# Shaping a helical minibinder against CheW

A valine on a β-strand of the bacterial chemotaxis protein CheW lay at the centre of the site studied here, where nonpolar and aromatic side chains from two helices of a 63-residue minibinder converged. All the structures and effects on binding described below came from computation, and none was measured.

Target sequence: MPDLVRAPGTRIVRRGIERGPVREFLVFSLASELYGVELARIREILSPPPVTPVPRSPPEVVGVCSVRGLLVTVVDLRRKLRVEERPLGRRARILLALAQSGETIGLLVDEVKQVMRLGDGEIEPSANALGGDLSEHVLGIGRPQGMFLILLDLSAIVSS

Starting binder: NIERKKVLLAVFANMYDAGDLNSEIGLEYFKELSEEIDEEDYEEFSEEQKEDFDELKEFFRRR

Predicted complex (target, then binder):
């Protein structure tokens, strides 16, 4: 491991050791805004396969797709969060997330950007800071490296 | 925790393909990931994942 004991004669440098990686977040975009979800809740990242619409499904549901023989419901996070829907580009992805029910749900996003590590002290709880619909789906706000990340509560998102 | 490693690898591969793999923090993060991936992990990767990992390691070595 890179942060532990090294062979004799090697300088040991502990980078960010005081709290270590507490929570890893997958960072993605919806329109012009950056969002994050806990990496531990994501099982896979897919380029969008063909998605079959489901009649009379909720507006946020794009449809279903098949992933290695399993049907996966695909939810458009832009519709769920009432964010602008720009035409999807080649960088669009589906995040396979584990719902509270044990079911795998696909989350359609505009672009996967990066991963970030945030300690609890770097997350501003924002239950009432954003107001409206976003506040009921938001875990908090992160500002790593001068970014502005809206951190989503996946349990709240998939439970509707 | 092989699922986490596979997801992280996918993120870095996407960043690399998009030309977005530029930050010192992201580079250091990948270096840590590459040191965590052992032979058993690598053998569980798909052929595509192995190609992605090998290409990313070469990219970072040249930096």
């Amino acid at each position: 491991m890179p942060d532990l004991v090294r062979a004799p004669g090697t300088r040991i440098v502990r980078r960010g050791i005081e709290r270590g990686p507490v929570r890893e977040f997958l960072v993605f975009s919806l329109a012009s805004e950056l969002y994050g979800v806990e990496l531990a809740r994501i099982r896979e990242i897919l380029s969008p396969p063909p998605v079959t619409p489901v009649p009379r499904s909720p507006p946020e549901v794009v449809g279903v797709c098949s992933v290695r023989g399993l049907l996966v419901t695909v939810v458009d996070l832009r519709r769920k969060l009432r964010v602008e829907e720009r035409p999807l580009g080649r960088r669009a992805r589906i995040l396979l997330a584990l719902a509270q029910s044990g079911e795998t749900i696909g989350l359609l996003v505009d672009e996967v950007k990066q991963v970030m590590r945030l300690g609890d002290g770097e997350i501003e709880p924002s239950a009432n800071a954003l107001g409206g619909d976003l506040s009921e789906h938001v875990l908090g706000i992160g500002r790593p490296q001068g970014m502005f990340l809206i951190l989503l509560d996946l349990s709240a998102i998939v439970s509707s | 925790n092989i699922e986490r490693k596979k997801v992280l690898l996918a993120v870095f591969a996407n960043m690399y393909d998009a030309g977005d793999l530029n930050s010192e923090i992201g580079l250091e993060y990948f270096k840590e990931l590459s040191e965590e991936i052992d032979e058993e992990d690598y053998e569980e990767f798909s052929e595509e994942q192995k190609e992605d990992f090998d290409e990313l390691k070469e990219f970072f070595r040249r930096r």

That valine, target V115, was covered by binder L8, V11 and F12 from helix 1 and Y29 from helix 2. Around this patch, binder E3, R4 and E32 formed salt bridges with target R43, E24 and R117, respectively. Each round altered the current lead, the best design to that point, and was judged against it. Residues belong to the binder unless marked as the target's.

## Helix 2 and the loop before it

Round 1 combined D20→E/Y29→M. Loop residue D20 sat near the like charge of target E111, while Y29 hydrogen-bonded to target E24 and rested against target V115 and R117. The computed binding call was a loss, and the variant could not be placed reliably. Glutamate kept the negative charge and methionine lacked tyrosine's ring and hydroxyl, but either change could have been responsible.

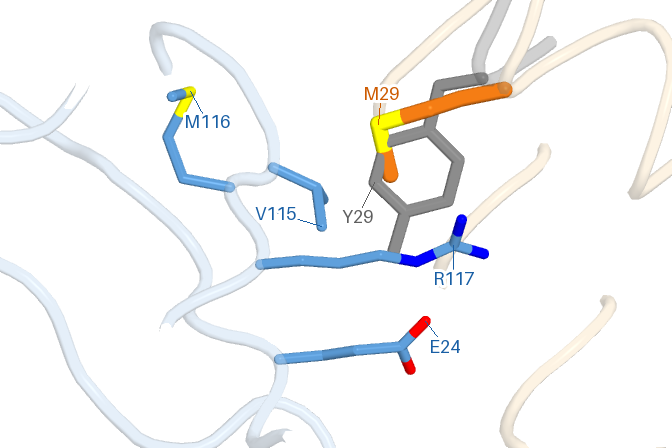
Y29→M beside target E24, V115, M116 and R117, with the old side chain gray, the new one orange and target residues blue. Each close-up shows one of several predicted models, with close polar atoms joined by dashes; only those that persist from model to model count as bonds in the text.

Round 2 tried E32→D/E35→W on helix 2, where E32 paired with target R117 and E35 had no lasting partner. The predicted outcome was a loss of affinity, with no dependable model of the complex. Aspartate, one methylene shorter, may have fallen short of the arginine, although the bulky tryptophan could also have interfered.

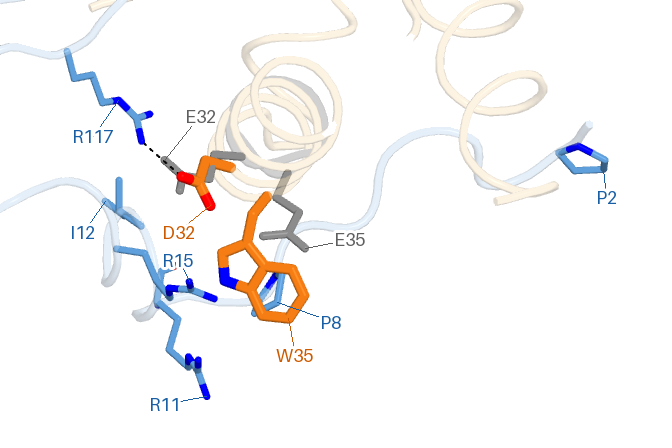
E32→D/E35→W with target residues including R11, R15 and R117.

## Helix 1 and the surrounding rim

Round 3 introduced V11→Y/D20→Y. V11 nestled among target L26, V112, Q114 and V115, and D20 lay near target E111. This variant gave a large predicted loss of affinity, and its position on CheW was uncertain. A tyrosine probably could not fit where valine had been so enclosed, though the loop substitution was not tested separately.

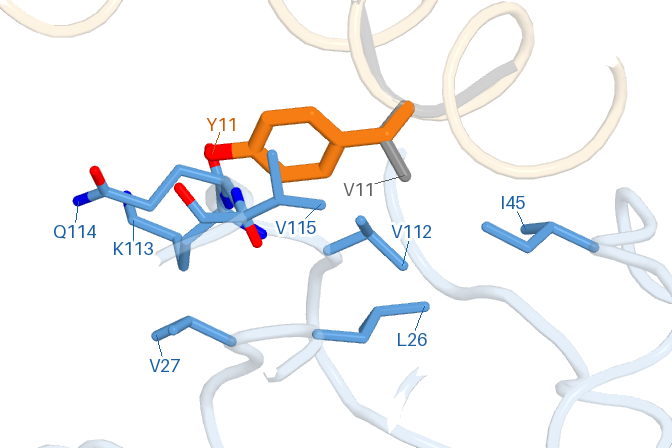
V11→Y laid onto the earlier design's pose, among target L26, V112, Q114 and V115.

Round 4 made the single substitution V7→L, at a valine touching target L39, I42, R43 and I45. With leucine there, engagement with the target was expected to be impaired. No trustworthy binding arrangement emerged. Since both residues are nonpolar, the result suggested that size and branching mattered at this spot.

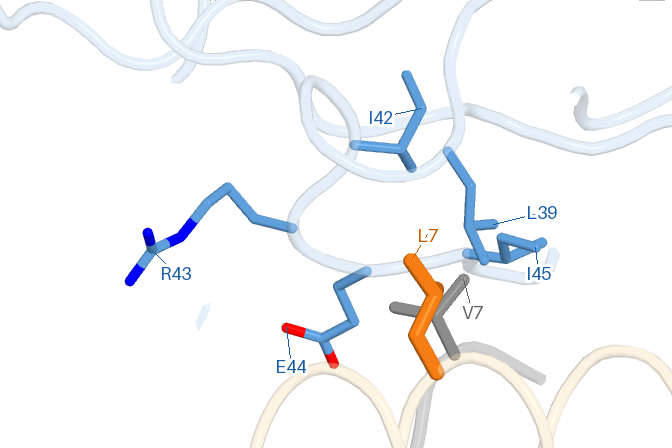
V7→L beside target L39, I42, R43 and I45.

Round 5 paired V7→H/E35→Y, replacing the same packed valine and a glutamate without a steady contact. The computed call was a large loss, and the binder could not be docked with confidence. Histidine's larger, polar ring plausibly suited the aliphatic patch poorly, but the tyrosine's share remained unknown.

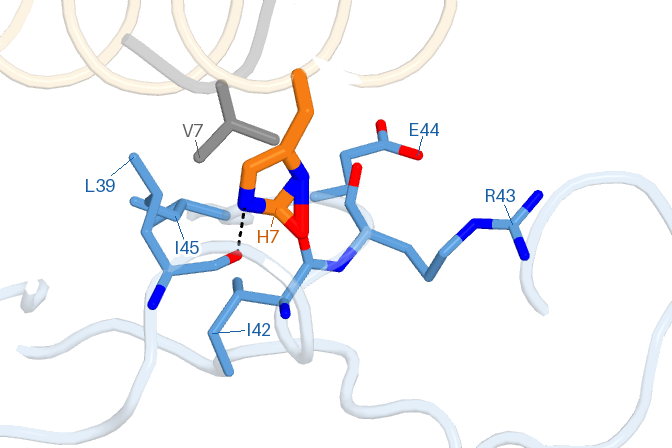
V7→H beside target L39, I42, R43 and I45.

Round 6 tested R4→N/D20→Y, changing the salt-bridge partner of target E24 and the aspartate near target E111. The predicted outcome was a steep loss of affinity, without a reliable structure. Short, neutral asparagine could not replace arginine's ion pair, which offered one explanation. However, D20→Y had also appeared in round 3 and might have contributed to both losses.

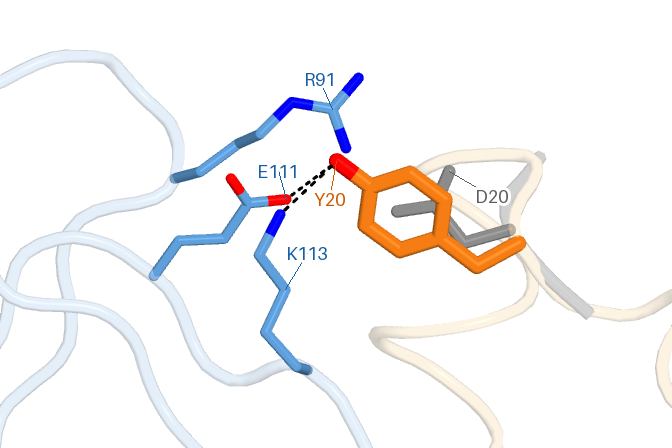
D20→Y near target R91, E111 and K113.

Round 7 brought in M15→Y/E32→Y. M15 on helix 1 lay against target Q114, and E32 on helix 2 paired with target R117. The variant showed a large drop in predicted affinity, and its contacts could not be assigned. Removal of the charge pair, crowding by the new rings, or both may have been to blame.

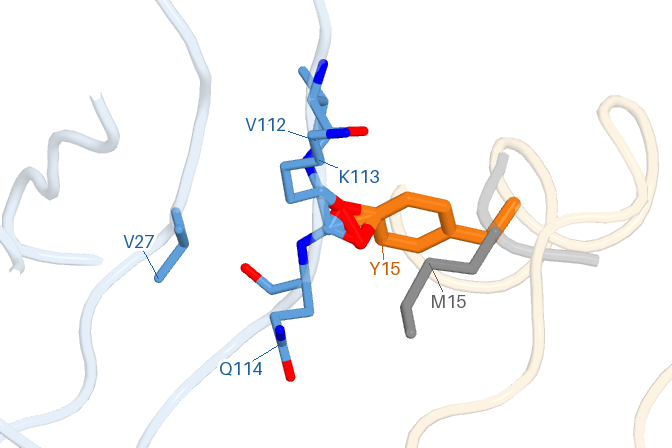
M15→Y near target V27, V112, K113 and Q114.

## Helix 2 and its flanking loops

Round 8 applied Y29→D/E32→D to residues that both met target R117, with Y29 also reaching target E24 and V115. With these aspartates, engagement was predicted to weaken, and the model settled on no convincing placement. Extra negative charge near an arginine apparently did not make up for lost reach and aromatic surface. Rounds 1 and 2 were consistent with this reading, though none isolated either position.

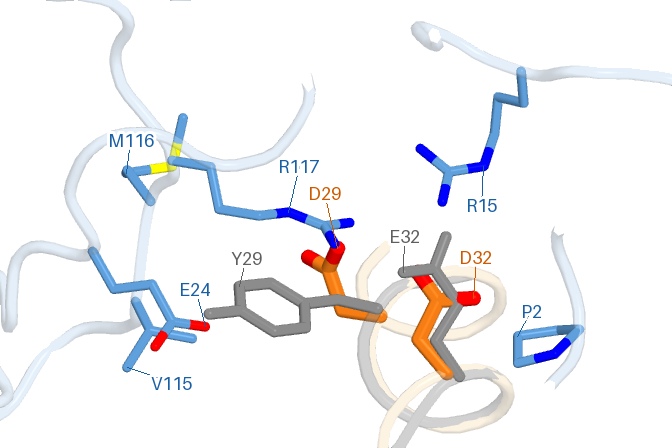
Y29→D/E32→D laid onto the earlier design's pose, near target E24, V115, M116 and R117.

Round 9 combined I25→E/I37→V. I25 on helix 2 leaned on target Q145, whereas I37 in the following loop had no steady target contact. The computed binding call was a large gain, and both substitutions entered the current lead. E25 still lay against target Q145 and now hydrogen-bonded to it, Y29 gained packing against target E24, and V37 remained without a partner. A carboxylate can accept a hydrogen bond from a glutamine amide, making E25 the likelier contributor, but an indirect effect of V37 was not excluded.

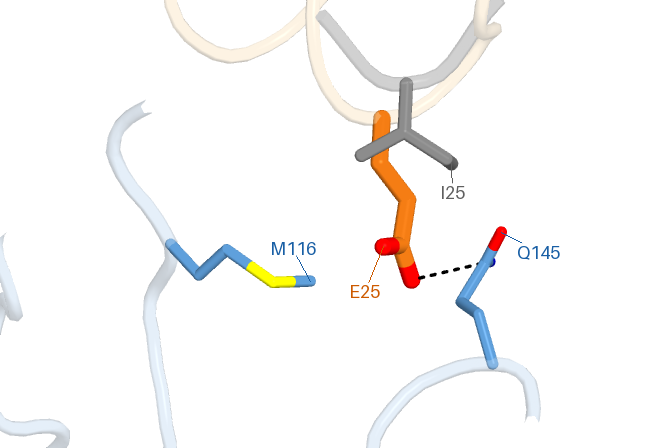
I25→E beside target M116 and Q145.

Round 10 tried E28→W/E32→Q on helix 2. E28 only grazed target R117, while E32 formed the salt bridge to it. The predicted outcome was a large loss of affinity. W28 lay against the arginine, but Q32 held no steady contact, and the packing of F12 on target V115 and of Y29 on target M116 disappeared. The new aromatic contact seemed a poor exchange for negative charge beside target R117.

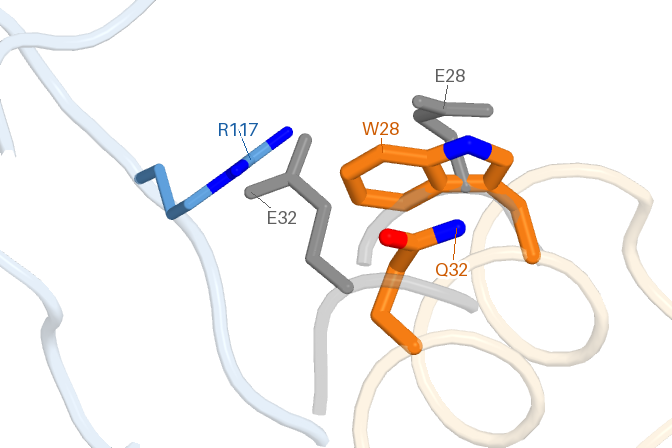
E28→W/E32→Q beside target R117.

Round 11 made L21→A in the loop between helices 1 and 2, where leucine had no persistent contact with CheW. The variant lost predicted affinity. Alanine likewise found no partner, while A10 gained contact with target I45 and Y29 lost contact with target M116. The leucine may have helped position the helices, although the contacts alone did not establish this.

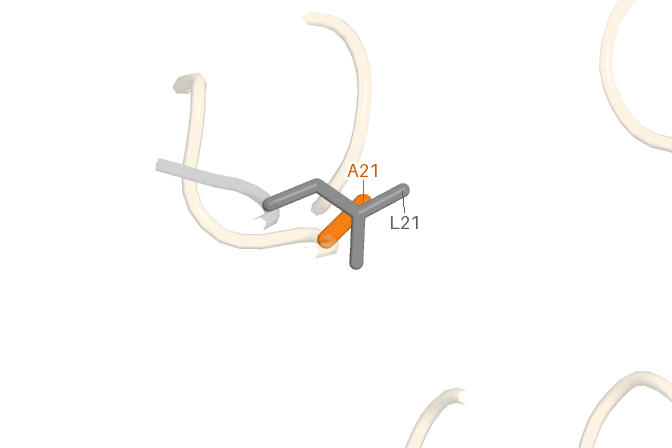
L21→A, with no target residue close enough to be drawn.

## The aliphatic patch under helix 1

Round 12 introduced V7→E at a valine that touched target L39, I42 and I45 in the current lead. With glutamate there, engagement was expected to be severely impaired. The complex could not be modelled with confidence. Despite the nearby target R43, this position probably pointed into nonpolar surroundings, where stripping water from a carboxylate is costly.

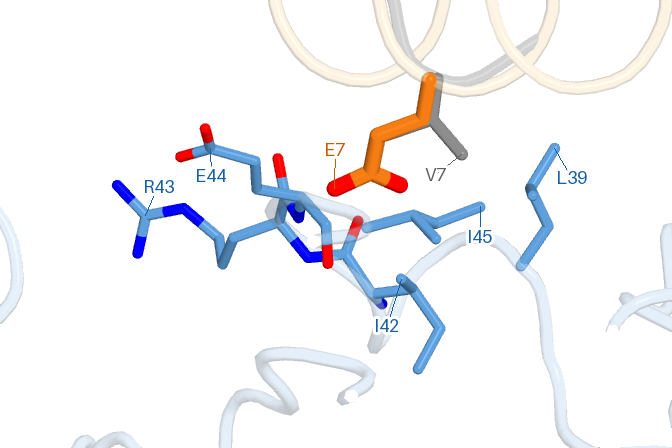
V7→E laid onto the earlier design's pose, among target L39, I42, R43 and I45.

Round 13 tested V7→F against the same aliphatic residues. The computed call was a large loss, with no credible placement. Phenylalanine is nonpolar, so excess bulk was the likely fault, in keeping with the leucine result in round 4.

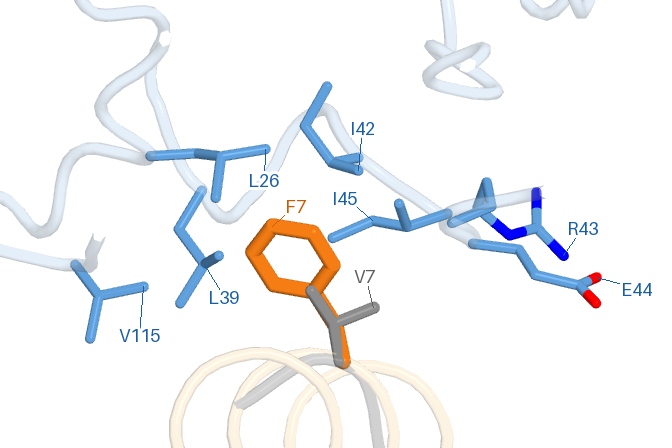
V7→F laid onto the earlier design's pose, among target L26, L39, I42, I45 and V115.

Round 14 made V7→Y/L8→I, changing that valine and the neighbouring leucine that covered target L39 and V115. The predicted outcome was a heavy loss of affinity, and the binding geometry was unresolved. Isoleucine's different branching may have contributed, but every replacement tried for V7 fitted one inference: the space suited a small nonpolar side chain.

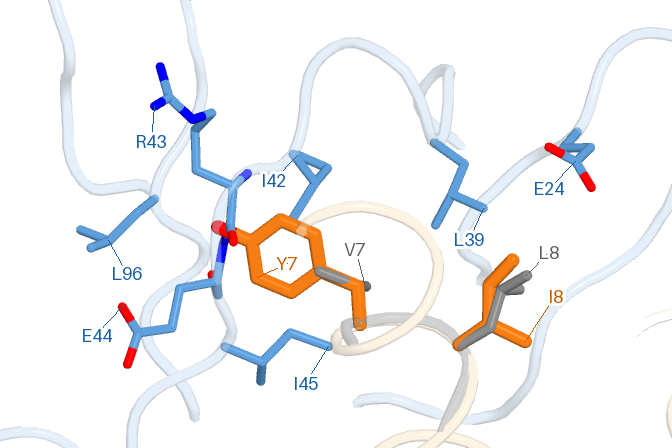
V7→Y/L8→I laid onto the earlier design's pose, near target E24, L39, I42 and I45.

## The helix ends and the target's strands

Round 15 paired M15→Q/D38→T. M15 rested on target Q114, and loop residue D38 had no regular partner. This variant gained predicted affinity and became the current lead. Q15 kept the contact with target Q114, while T38 made no steady contact. An amide may have suited that polar neighbour better than methionine did, but the contacts did not explain the gain or show which substitution supplied it.

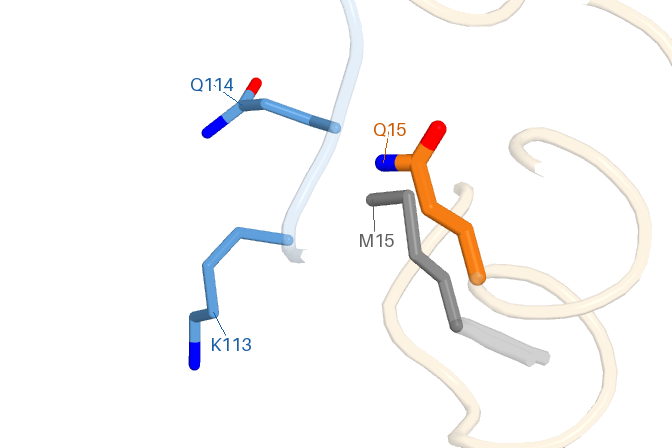
M15→Q beside target K113 and Q114.

Round 16 placed E36→F at the end of helix 2, where glutamate lay against target R6. With phenylalanine there, engagement was predicted to fall sharply. F36 found no lasting partner and the binder shifted. N14 gained a hydrogen bond to target R93, and Q15 packed against target K113 and hydrogen-bonded to its backbone, but F12 and Y29 lost their contacts with target V115 and M116, respectively. Removing an acid beside an arginine may have prompted the shift, for which the new polar contacts apparently did not compensate.

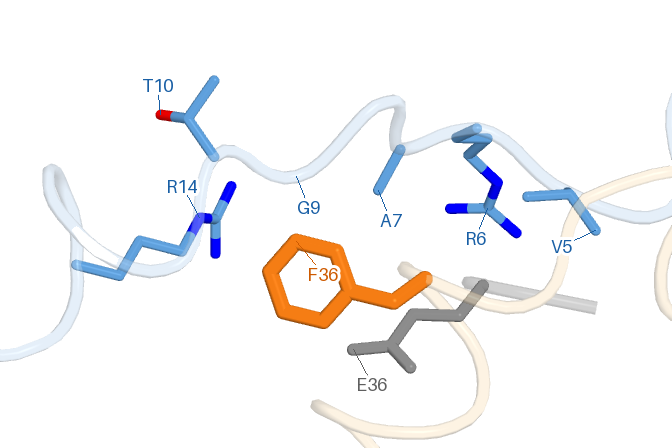
E36→F near target V5, R6, A7 and R14.

Round 17 tried E3→I near the start of helix 1, where glutamate both lay along target R43 and formed a salt bridge with it. The computed binding call was a loss. Isoleucine preserved the packing without the ion pair, suggesting that the charge mattered. Elsewhere, N14 gained a hydrogen bond to target R93, D20 approached the like-charged target E111, and F12 and Y29 again parted from target V115 and M116.

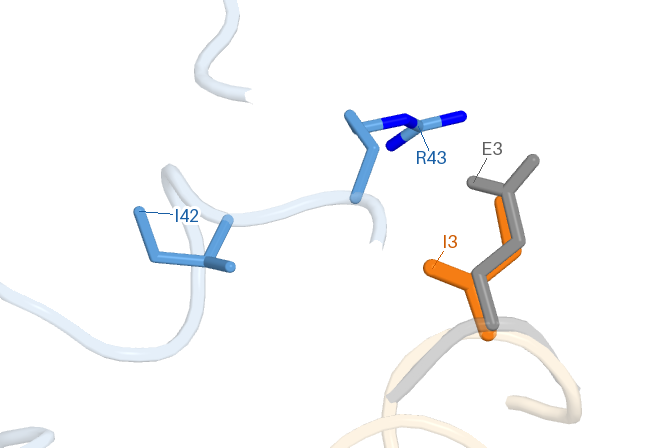
E3→I beside target I42 and R43.

Round 18 combined L8→R/E25→L. L8 covered target L39 and V115, and E25 hydrogen-bonded to target Q145. The predicted outcome was a large loss of affinity, leaving no reliable picture of the complex. Arginine brought charge to a nonpolar patch and leucine could not make glutamate's hydrogen bond, so either might have been harmful.

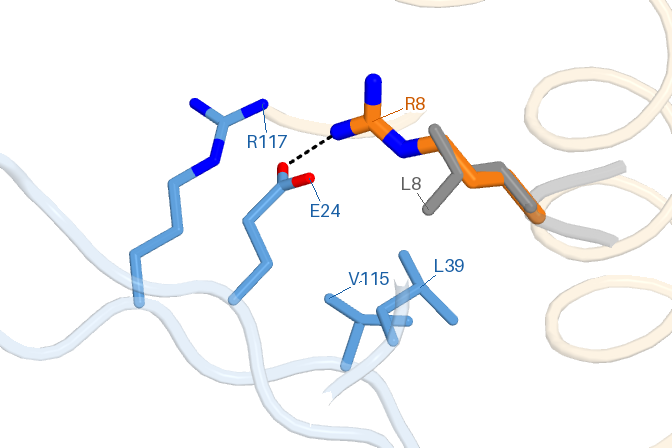
L8→R near target E24, L39, V115 and R117.

Round 19 made N14→L on helix 1, where asparagine hydrogen-bonded to the backbone of target V112 in the current lead. The variant gained predicted affinity and was kept. L14 packed against target V112, while V7 lost its contact with target I45. Nonpolar packing was probably worth more here than a hydrogen bond competing with water, and leucine's greater preference for helices may also have helped.

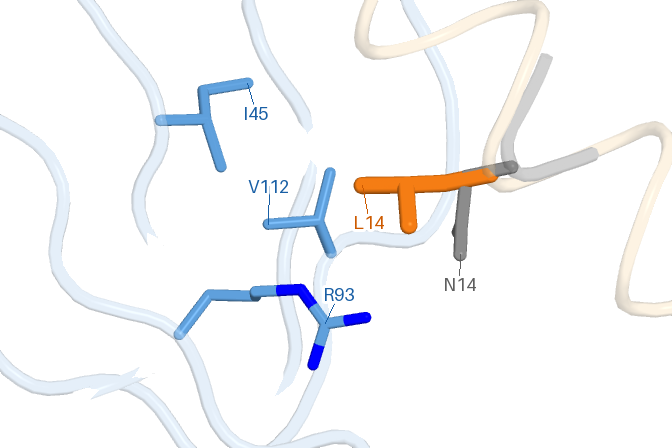
N14→L beside target I45, R93 and V112.

## The interface as a whole

The best design overall carried N14→L/M15→Q/I25→E/I37→V/D38→T. It was predicted to bind far better than the starting binder, and its interface was modelled with confidence.

Final binder: NIERKKVLLAVFALQYDAGDLNSEEGLEYFKELSEEVTEEDYEEFSEEQKEDFDELKEFFRRR

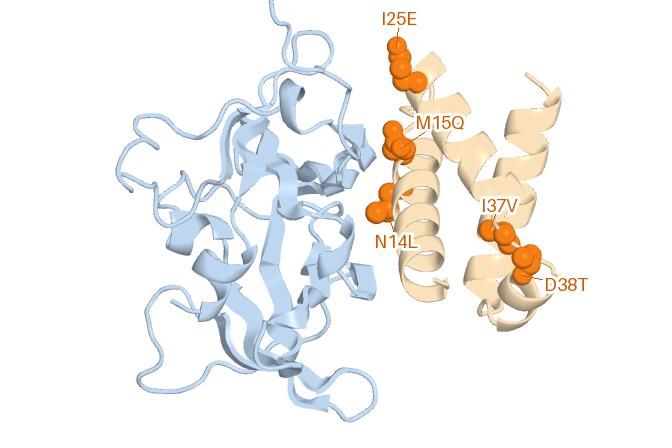
The whole final complex, with the target pale blue, the binder pale orange and the side chains that differ from the start shown as orange spheres.

The predictions favored a closely fitted nonpolar face on helix 1. A small valine at position 7 met target L39 and I42, L8 spanned target L39 and V115, and V11 sat among target L26, V112, Q114 and V115. F12 and Y29 added aromatic cover over target V115, with Y29 also hydrogen-bonding to target E24. Leucine at position 14 extended this face onto target V112, the only predicted gain traced to a single substitution.

Around that core, the predictions favored long, complementary charged or polar side chains: E3 for target R43, R4 for target E24, E32 for target R117, E25 for target Q145 and Q15 for target Q114. Of these, only E3 was tested alone. They also favored keeping E36 and the loop residue L21, although neither made a steady contact in the final model. They argued against added bulk or charge at position 7 and against giving up the rim's salt bridges, and, less certainly because the substitutions came in pairs, against a large ring at position 11, a charge at position 8, tyrosine at position 20 or removal of the tyrosine at position 29.